Designing a minibinder against bacterioferritin

The starting design is a 75-residue helical minibinder that lays its second helix across a largely helical surface of its target, the iron-storage protein bacterioferritin from Desulfovibrio desulfuricans. All structures and binding effects here are computed, and only experiments could confirm them.

Target sequence: MAGNREDRKAKVIEVLNKARAMELHAIHQYMNQHYSLDDMDYGELAANMKLIAIDEMRHAENFAERIKELGGEPTTQKEGKVVTGQAVPVIYESDADQEDATIEAYSQFLKVCKEQGDIVTARLFERIIEEEQAHLTYYENIGSHIKNLGDTYLAKIAGTPSSTGTASKGFVTATPAAE

Starting binder sequence: NEERRRELRARMRENKEAMDVVKEQIVEVRAERAVARAAGSPEEPAIAEEQLELEEEYLELSVAYYYAEYKLSQL

Target residues are always identified as such, and all other residues belong to the binder. At one end of the interface, Y58 and S62 rest against target Y35, L59 meets target H28, M31 and N32, and E60 hydrogen-bonds to target H28. In the middle, V63 sits against target I27, H28 and M31, Y66 against target M31 and K50, and Y67 against target M57. Farther along, Y70 touches target I54 and R58 and hydrogen-bonds to target E61, with which K71 forms a salt bridge. Each variant is made from the best design so far, the incumbent, and compared with it.

1. What does Y58M+K71R do to the starting design? Predicted affinity is about unchanged, so neither mutation is kept. Methionine at 58 gives up the tyrosine's contact with target Y35, while arginine at 71 preserves the positive charge and the salt bridge to target E61. Nearby, Y67 gains contact with target E61, and Y70 loses both its hydrogen bond there and its contact with target I54. The lost interactions appear dispensable or compensated.

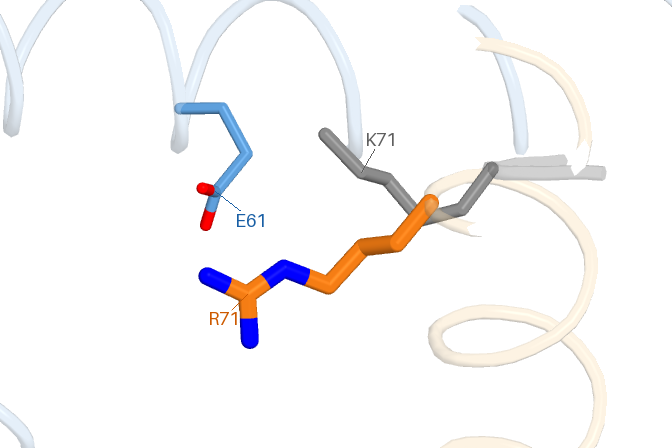
K71R beside target E61, with the old side chain gray, the new one orange and the target's residues blue. Throughout, dashed lines are the polar contacts of just the one model drawn; a bond that most other predictions lack is treated as absent in the text.

2. How does E60D+S62Q fare? It scores below the incumbent and is dropped. The variant cannot be placed reliably on the target, so its contacts are unknown. The shorter aspartate may fail to reach target H28, or glutamine may crowd target Y35 where serine fits.

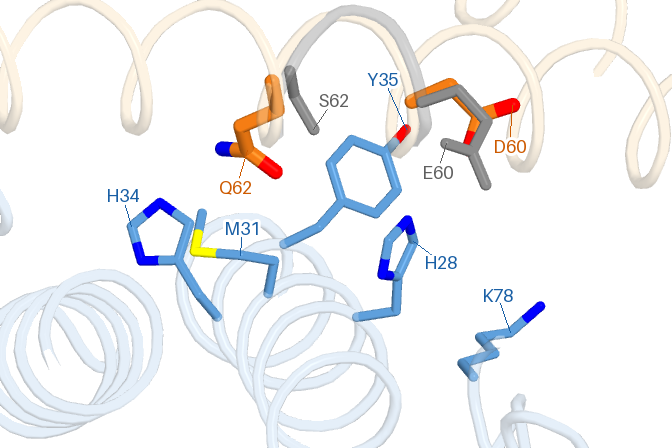
S62Q and E60D with target H28, M31, Y35 and K78.

3. What follows from E56M+V63I+Y70F? Predicted affinity decreases, and the starting design stays. E56 has no steady partner, V63 lies against target I27, H28 and M31, and Y70 hydrogen-bonds to target E61. With no dependable model of the new complex, crowding by isoleucine and the loss of a surface charge are only possible explanations.

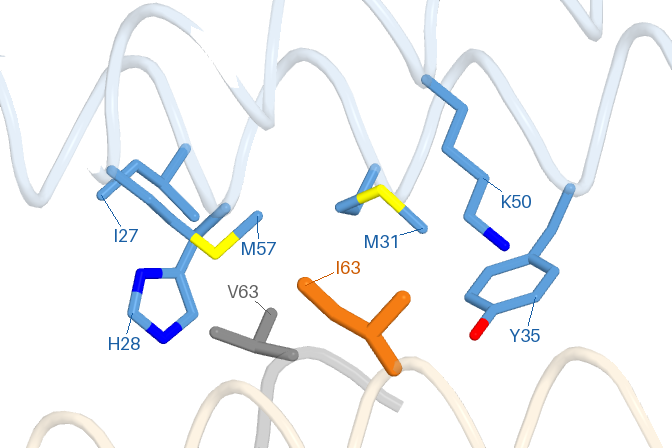
V63I with target I27, H28 and M31.

4. Does S62W+Y67E+E69T change the picture? The combination is predicted to be harmful and is set aside. Its placement is uncertain, but tryptophan adds considerable bulk beside target Y35, and glutamate puts a charge where a ring meets the nonpolar target M57. Either could cost more than changing E69, which only grazes target K50 and S168.

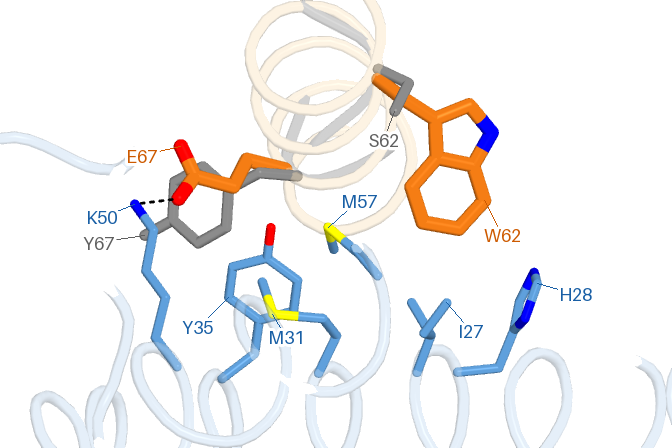
Y67E and S62W with target I27, M31, Y35 and M57, the old binder overlaid.

5. Where does Y66E+Y67F+Y70F rank? It scores above the starting design and becomes the incumbent. E66 keeps the contacts with target M31 and K50, adds a salt bridge to that lysine and reaches target M57. F67 extends from target M57 to target I27 and E61. F70 lies against target M57, R58 and E61, without the old hydrogen bond. Elsewhere, E60 gains a salt bridge to target K78 as K71 loses its own. Charge pairing and broader nonpolar contact may both help, though no single mutation can be credited.

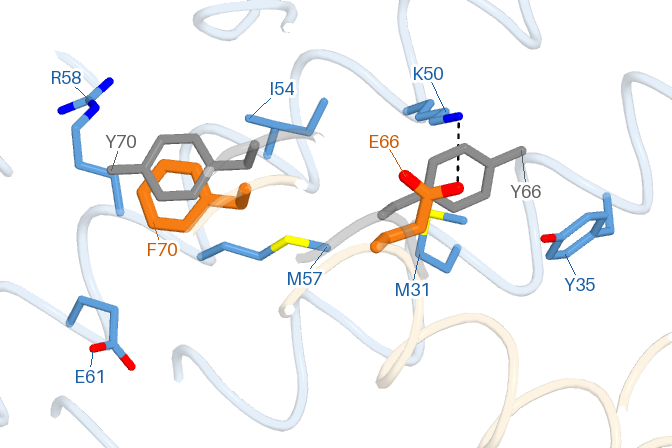
Y66E and Y70F with target M31, K50, M57, R58 and E61.

6. What is the effect of E56L+S62G? Predicted affinity decreases sharply, and the pair is discarded. No trustworthy binding arrangement emerges. Glycine removes the small side chain touching target Y35 and can loosen a helix, while leucine replaces a charge that has no steady target partner. Variant 3 also makes position 56 nonpolar, which raises suspicion without isolating a cause.

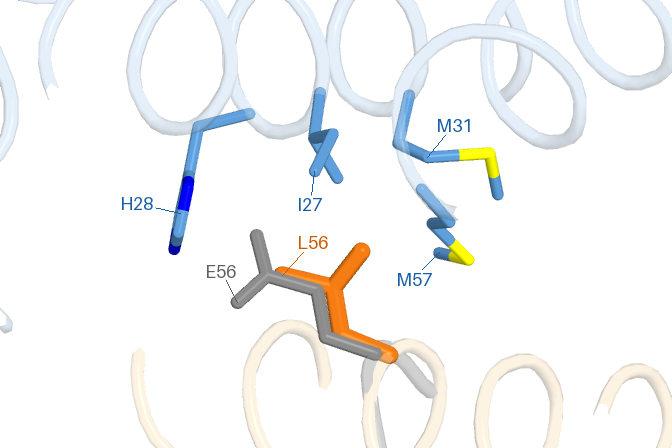
E56L with target I27, H28, M31 and M57, the old binder overlaid.

7. How does F67L+F70M compare? It is predicted to be harmless but no improvement, so both phenylalanines stay. L67 retains only target M57, and M70 keeps target M57 and R58 while losing target E61. The links from E60 to target K78 and from E66 to target M31 also disappear. Nonaromatic hydrophobic side chains seem adequate here, although the thinner contacts do not explain the tie.

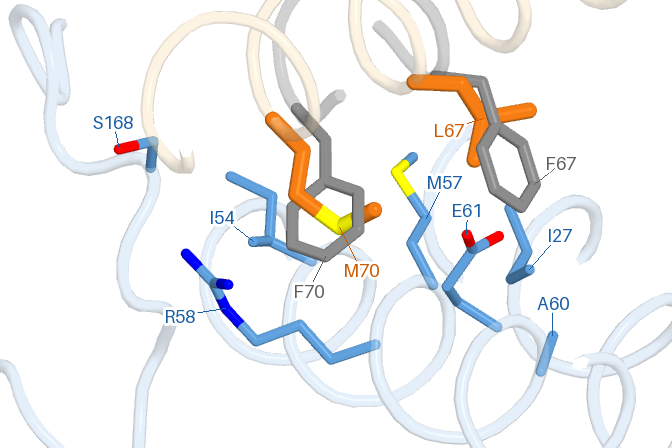
F70M and F67L with target I27, M57, R58 and E61.

8. What about F70M+S73W? The variant scores level with the incumbent and is not adopted. M70 again loses target E61. Unlike serine, W73 reaches a target loop, touching its T166 and S168 and hydrogen-bonding to the latter, and K71 regains its salt bridge. These gains may be offset as E60, E66 and F67 lose target K78, M31 and I27, respectively.

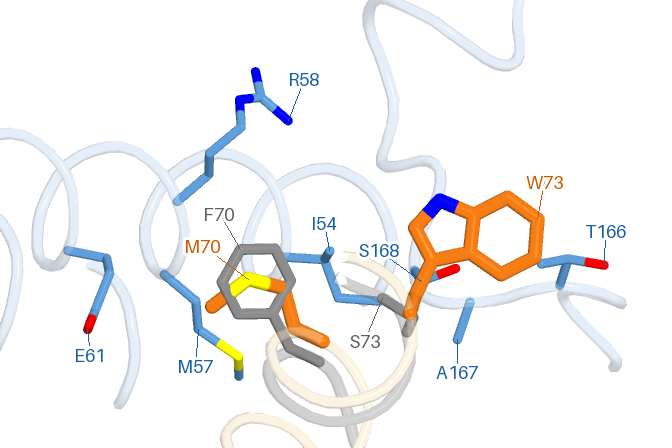
F70M and S73W with target M57, R58, T166 and S168.

9. What happens with E66D+F70Q? The pair is predicted to destabilize the complex greatly and is rejected. The binder sits differently, with D66 forming a salt bridge and Q70 a hydrogen bond to target R58. Their former contacts with target M31, K50, M57 and E61 are gone. A shorter acid and a polar amide probably cover this partly nonpolar surface poorly.

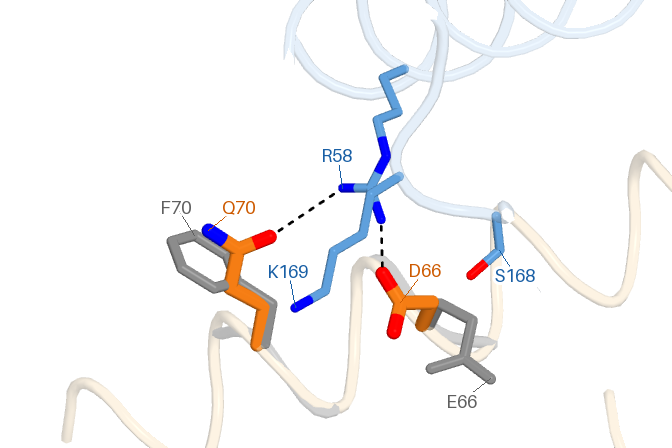
E66D and F70Q with target R58, S168 and K169, the old binder overlaid.

10. How does the complex respond to F67W+F70Y? Predicted affinity increases, and both mutations are carried forward. W67 keeps target I27 and M57 and trades target E61 for target L24 and A60. Y70 holds target M57 and R58 but also loses target E61, and E60 lets go of target K78. The larger ring at 67 plausibly fills the hydrophobic patch better, though it is not tested alone.

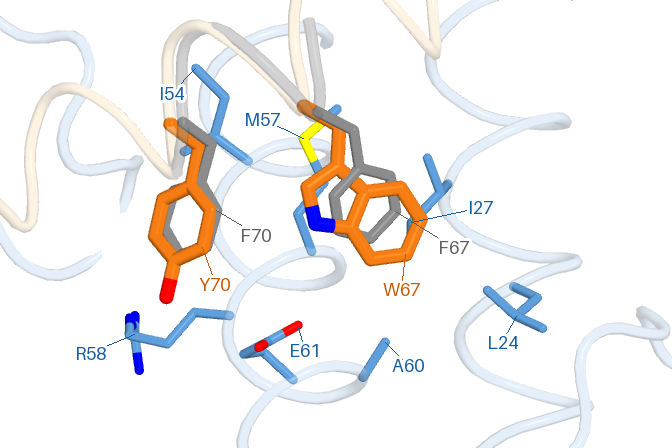
F67W and F70Y with target L24, I27, M57, R58 and A60.

11. Does R11E+E66Y make a difference? Predicted affinity hardly moves, and the incumbent stands. Position 11, in the first helix, has no steady target contact with either charge. Y66 still meets target M31 and K50 but cannot form the salt bridge, and Y70 loses target M57. New contacts may compensate: L59 with target V82, E69 with target T166, and a backbone hydrogen bond between S73 and target K169.

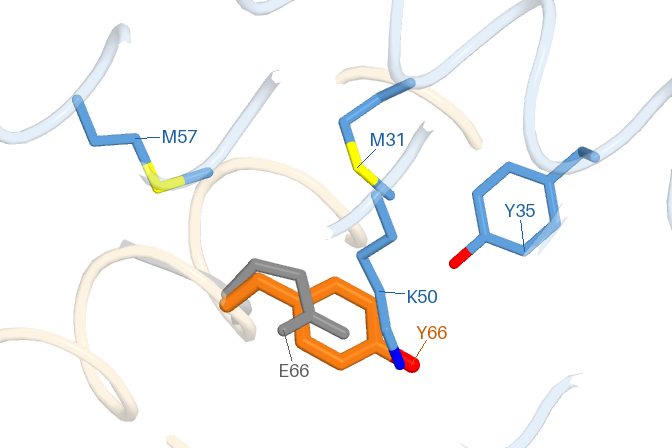
E66Y with target M31, Y35, K50 and M57.

12. What comes of V63D+E69D? It scores far below the incumbent and is dropped. The model finds no convincing placement. Since E69 only brushes target S168, the likelier cause is position 63, where aspartate would bury a charge in the spot valine occupies against target I27, H28 and M31.

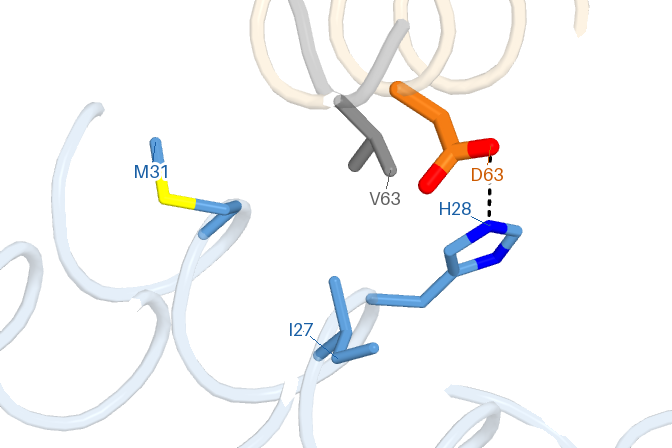
V63D with target I27, H28 and M31.

13. Where does L52E+E66Y land? It is predicted to be neutral and is not kept. Neither residue at 52 engages the target steadily. Y66 touches target M31, K50 and M57, with a hydrogen bond to the lysine perhaps standing in for the salt bridge. Y70 loses target M57, while K71 meets target E61, and S62 and S73 gain hydrogen bonds to target Y35 and the backbone of target S168, respectively.

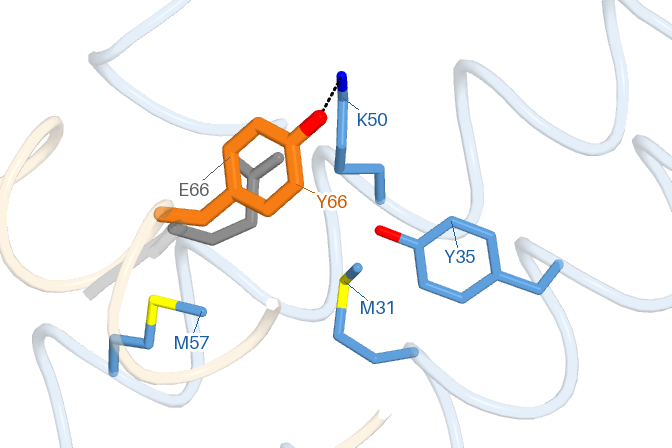
E66Y beside target M31, K50 and M57.

14. How does Y58W+L59Q+Y70E perform? It is predicted to be very harmful, leaving the incumbent in place. With no reliable structure, only the old contacts offer clues. Glutamine makes the leucine site against target M31 and N32 polar, glutamate removes the ring lying over target M57 and R58, and tryptophan may fit poorly beside target Y35.

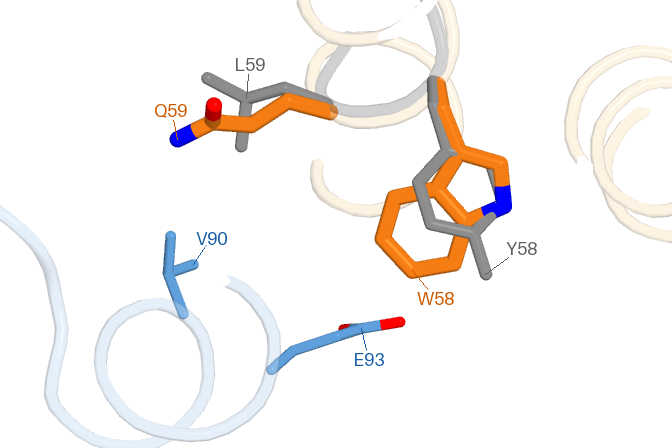
L59Q and Y58W with target V90 and E93, the old binder overlaid.

15. What does E60L+W67V+E69H bring? Predicted affinity decreases steeply, so none of the mutations is retained. The binding geometry is unresolved. Leucine cannot reproduce the hydrogen bond from E60 to target H28, and valine is probably too small to span target L24, I27, M57 and A60 as W67 does. E69 has little contact to lose.

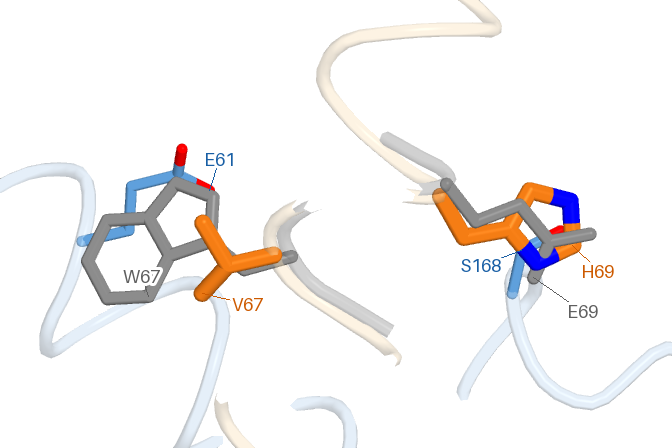
W67V and E69H with target E61 and S168, the old binder overlaid.

16. How does E32A+E66Y measure up? It scores about the same as the incumbent, which stays. Position 32, in the first helix, has no steady target partner before or after. Y66 lies against target M31, K50 and M57 without the salt bridge, S62 gains a hydrogen bond to target Y35, and Y70 loses target M57. Together with variants 11 and 13, this suggests that position 66 need not be charged.

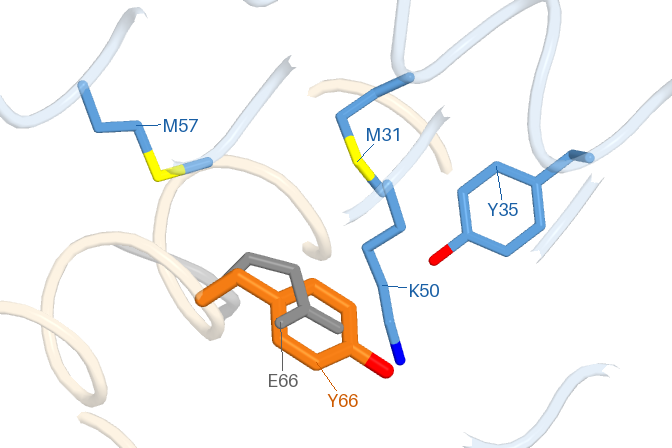
E66Y among target M31, Y35, K50 and M57.

17. What results from E60A+W67Y? The pair is predicted to destabilize the complex severely and is discarded. Its new contacts cannot be assigned with confidence. Alanine cannot hydrogen-bond to target H28, and tyrosine offers a smaller, more polar ring to the patch around target L24 and I27. The starting design does accommodate Y67, and every variant that replaces E60 scores lower, so losing the glutamate may matter too.

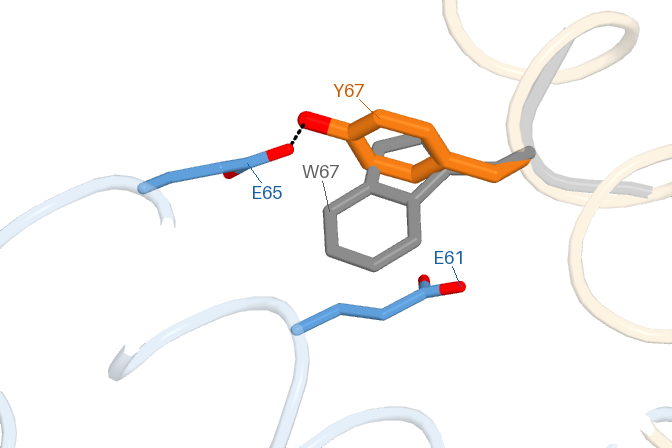
W67Y with target E61 and E65, the old binder overlaid.

18. What does S62G+Y70F do? It is predicted to be helpful and gives the new incumbent. Glycine makes only glancing contact with target Y35, but L59 and the first helix's M19 now reach that ring, perhaps because removing the serine makes room. F70 keeps target M57 and R58 and adds target E61, while W67 loses target A60. Either mutation could supply the gain. Glycine's acceptability here points toward E56L, or the different background, as the trouble in variant 6.

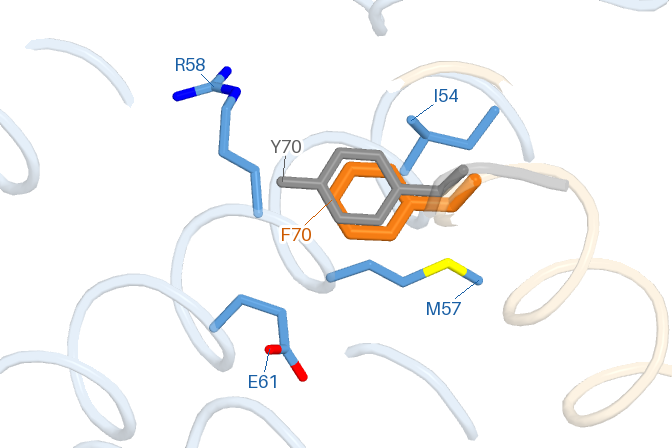
Y70F with target I54, M57, R58 and E61.

19. How does G62S+W67L turn out? It scores far below the incumbent and is rejected. Serine touches target Y35 again while M19 and L59 lose it, supporting the idea that they compete for space. L67 keeps target M57 but loses target L24, I27 and E61, and K71 loses its salt bridge. Leucine roughly matches phenylalanine in variant 7, so this drop may reflect giving up tryptophan's wider reach and the contacts around target Y35 together.

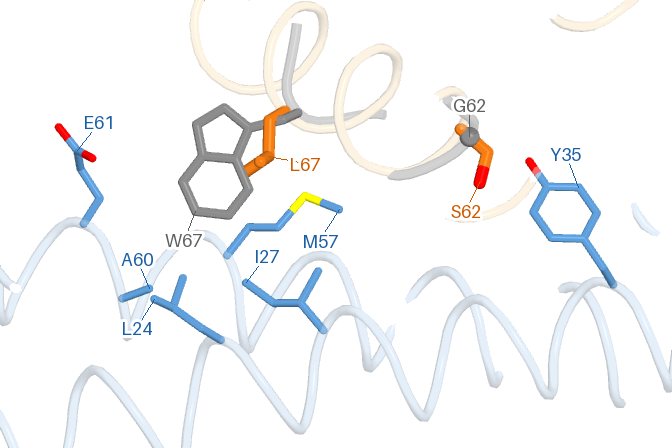
W67L and G62S with target L24, I27, Y35, M57 and E61.

The best design overall is variant 18, which differs from the start by S62G+Y66E+Y67W+Y70F. It scores far above the starting design, and its interface is modelled with confidence.

Final binder sequence: NEERRRELRARMRENKEAMDVVKEQIVEVRAERAVARAAGSPEEPAIAEEQLELEEEYLELGVAYEWAEFKLSQL

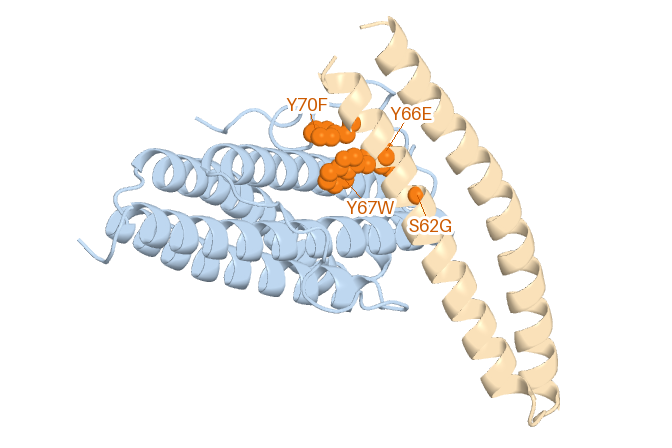
The whole final complex, with the target pale blue, the binder pale orange and the side chains that differ from the start as orange spheres.

Against this target, the predictions favor a helix with a nonpolar contact face bordered by polar partners. Its center is L59 and V63 around target M31, tryptophan at 67 across target L24, I27 and M57, and phenylalanine at 70 over target M57, R58 and E61. Tyrosine and methionine also appear workable at 70. A very small residue suits 62, where glycine accompanies M19, Y58 and L59 gathering around target Y35.

At the edges, the favored design pairs E60 with target H28, K71 with target E61, and the first helix's K23 and R30 with target D39. Position 66 accepts glutamate or tyrosine, both long enough to lie along target M31 and K50.

The predictions disfavor variants that put acids or amides at 59, 63, 67 or 70, shrink W67, add bulk at 62, shorten E66, replace E60 or make E56 nonpolar. Because these mutations all come in combinations, each individual warning remains an inference.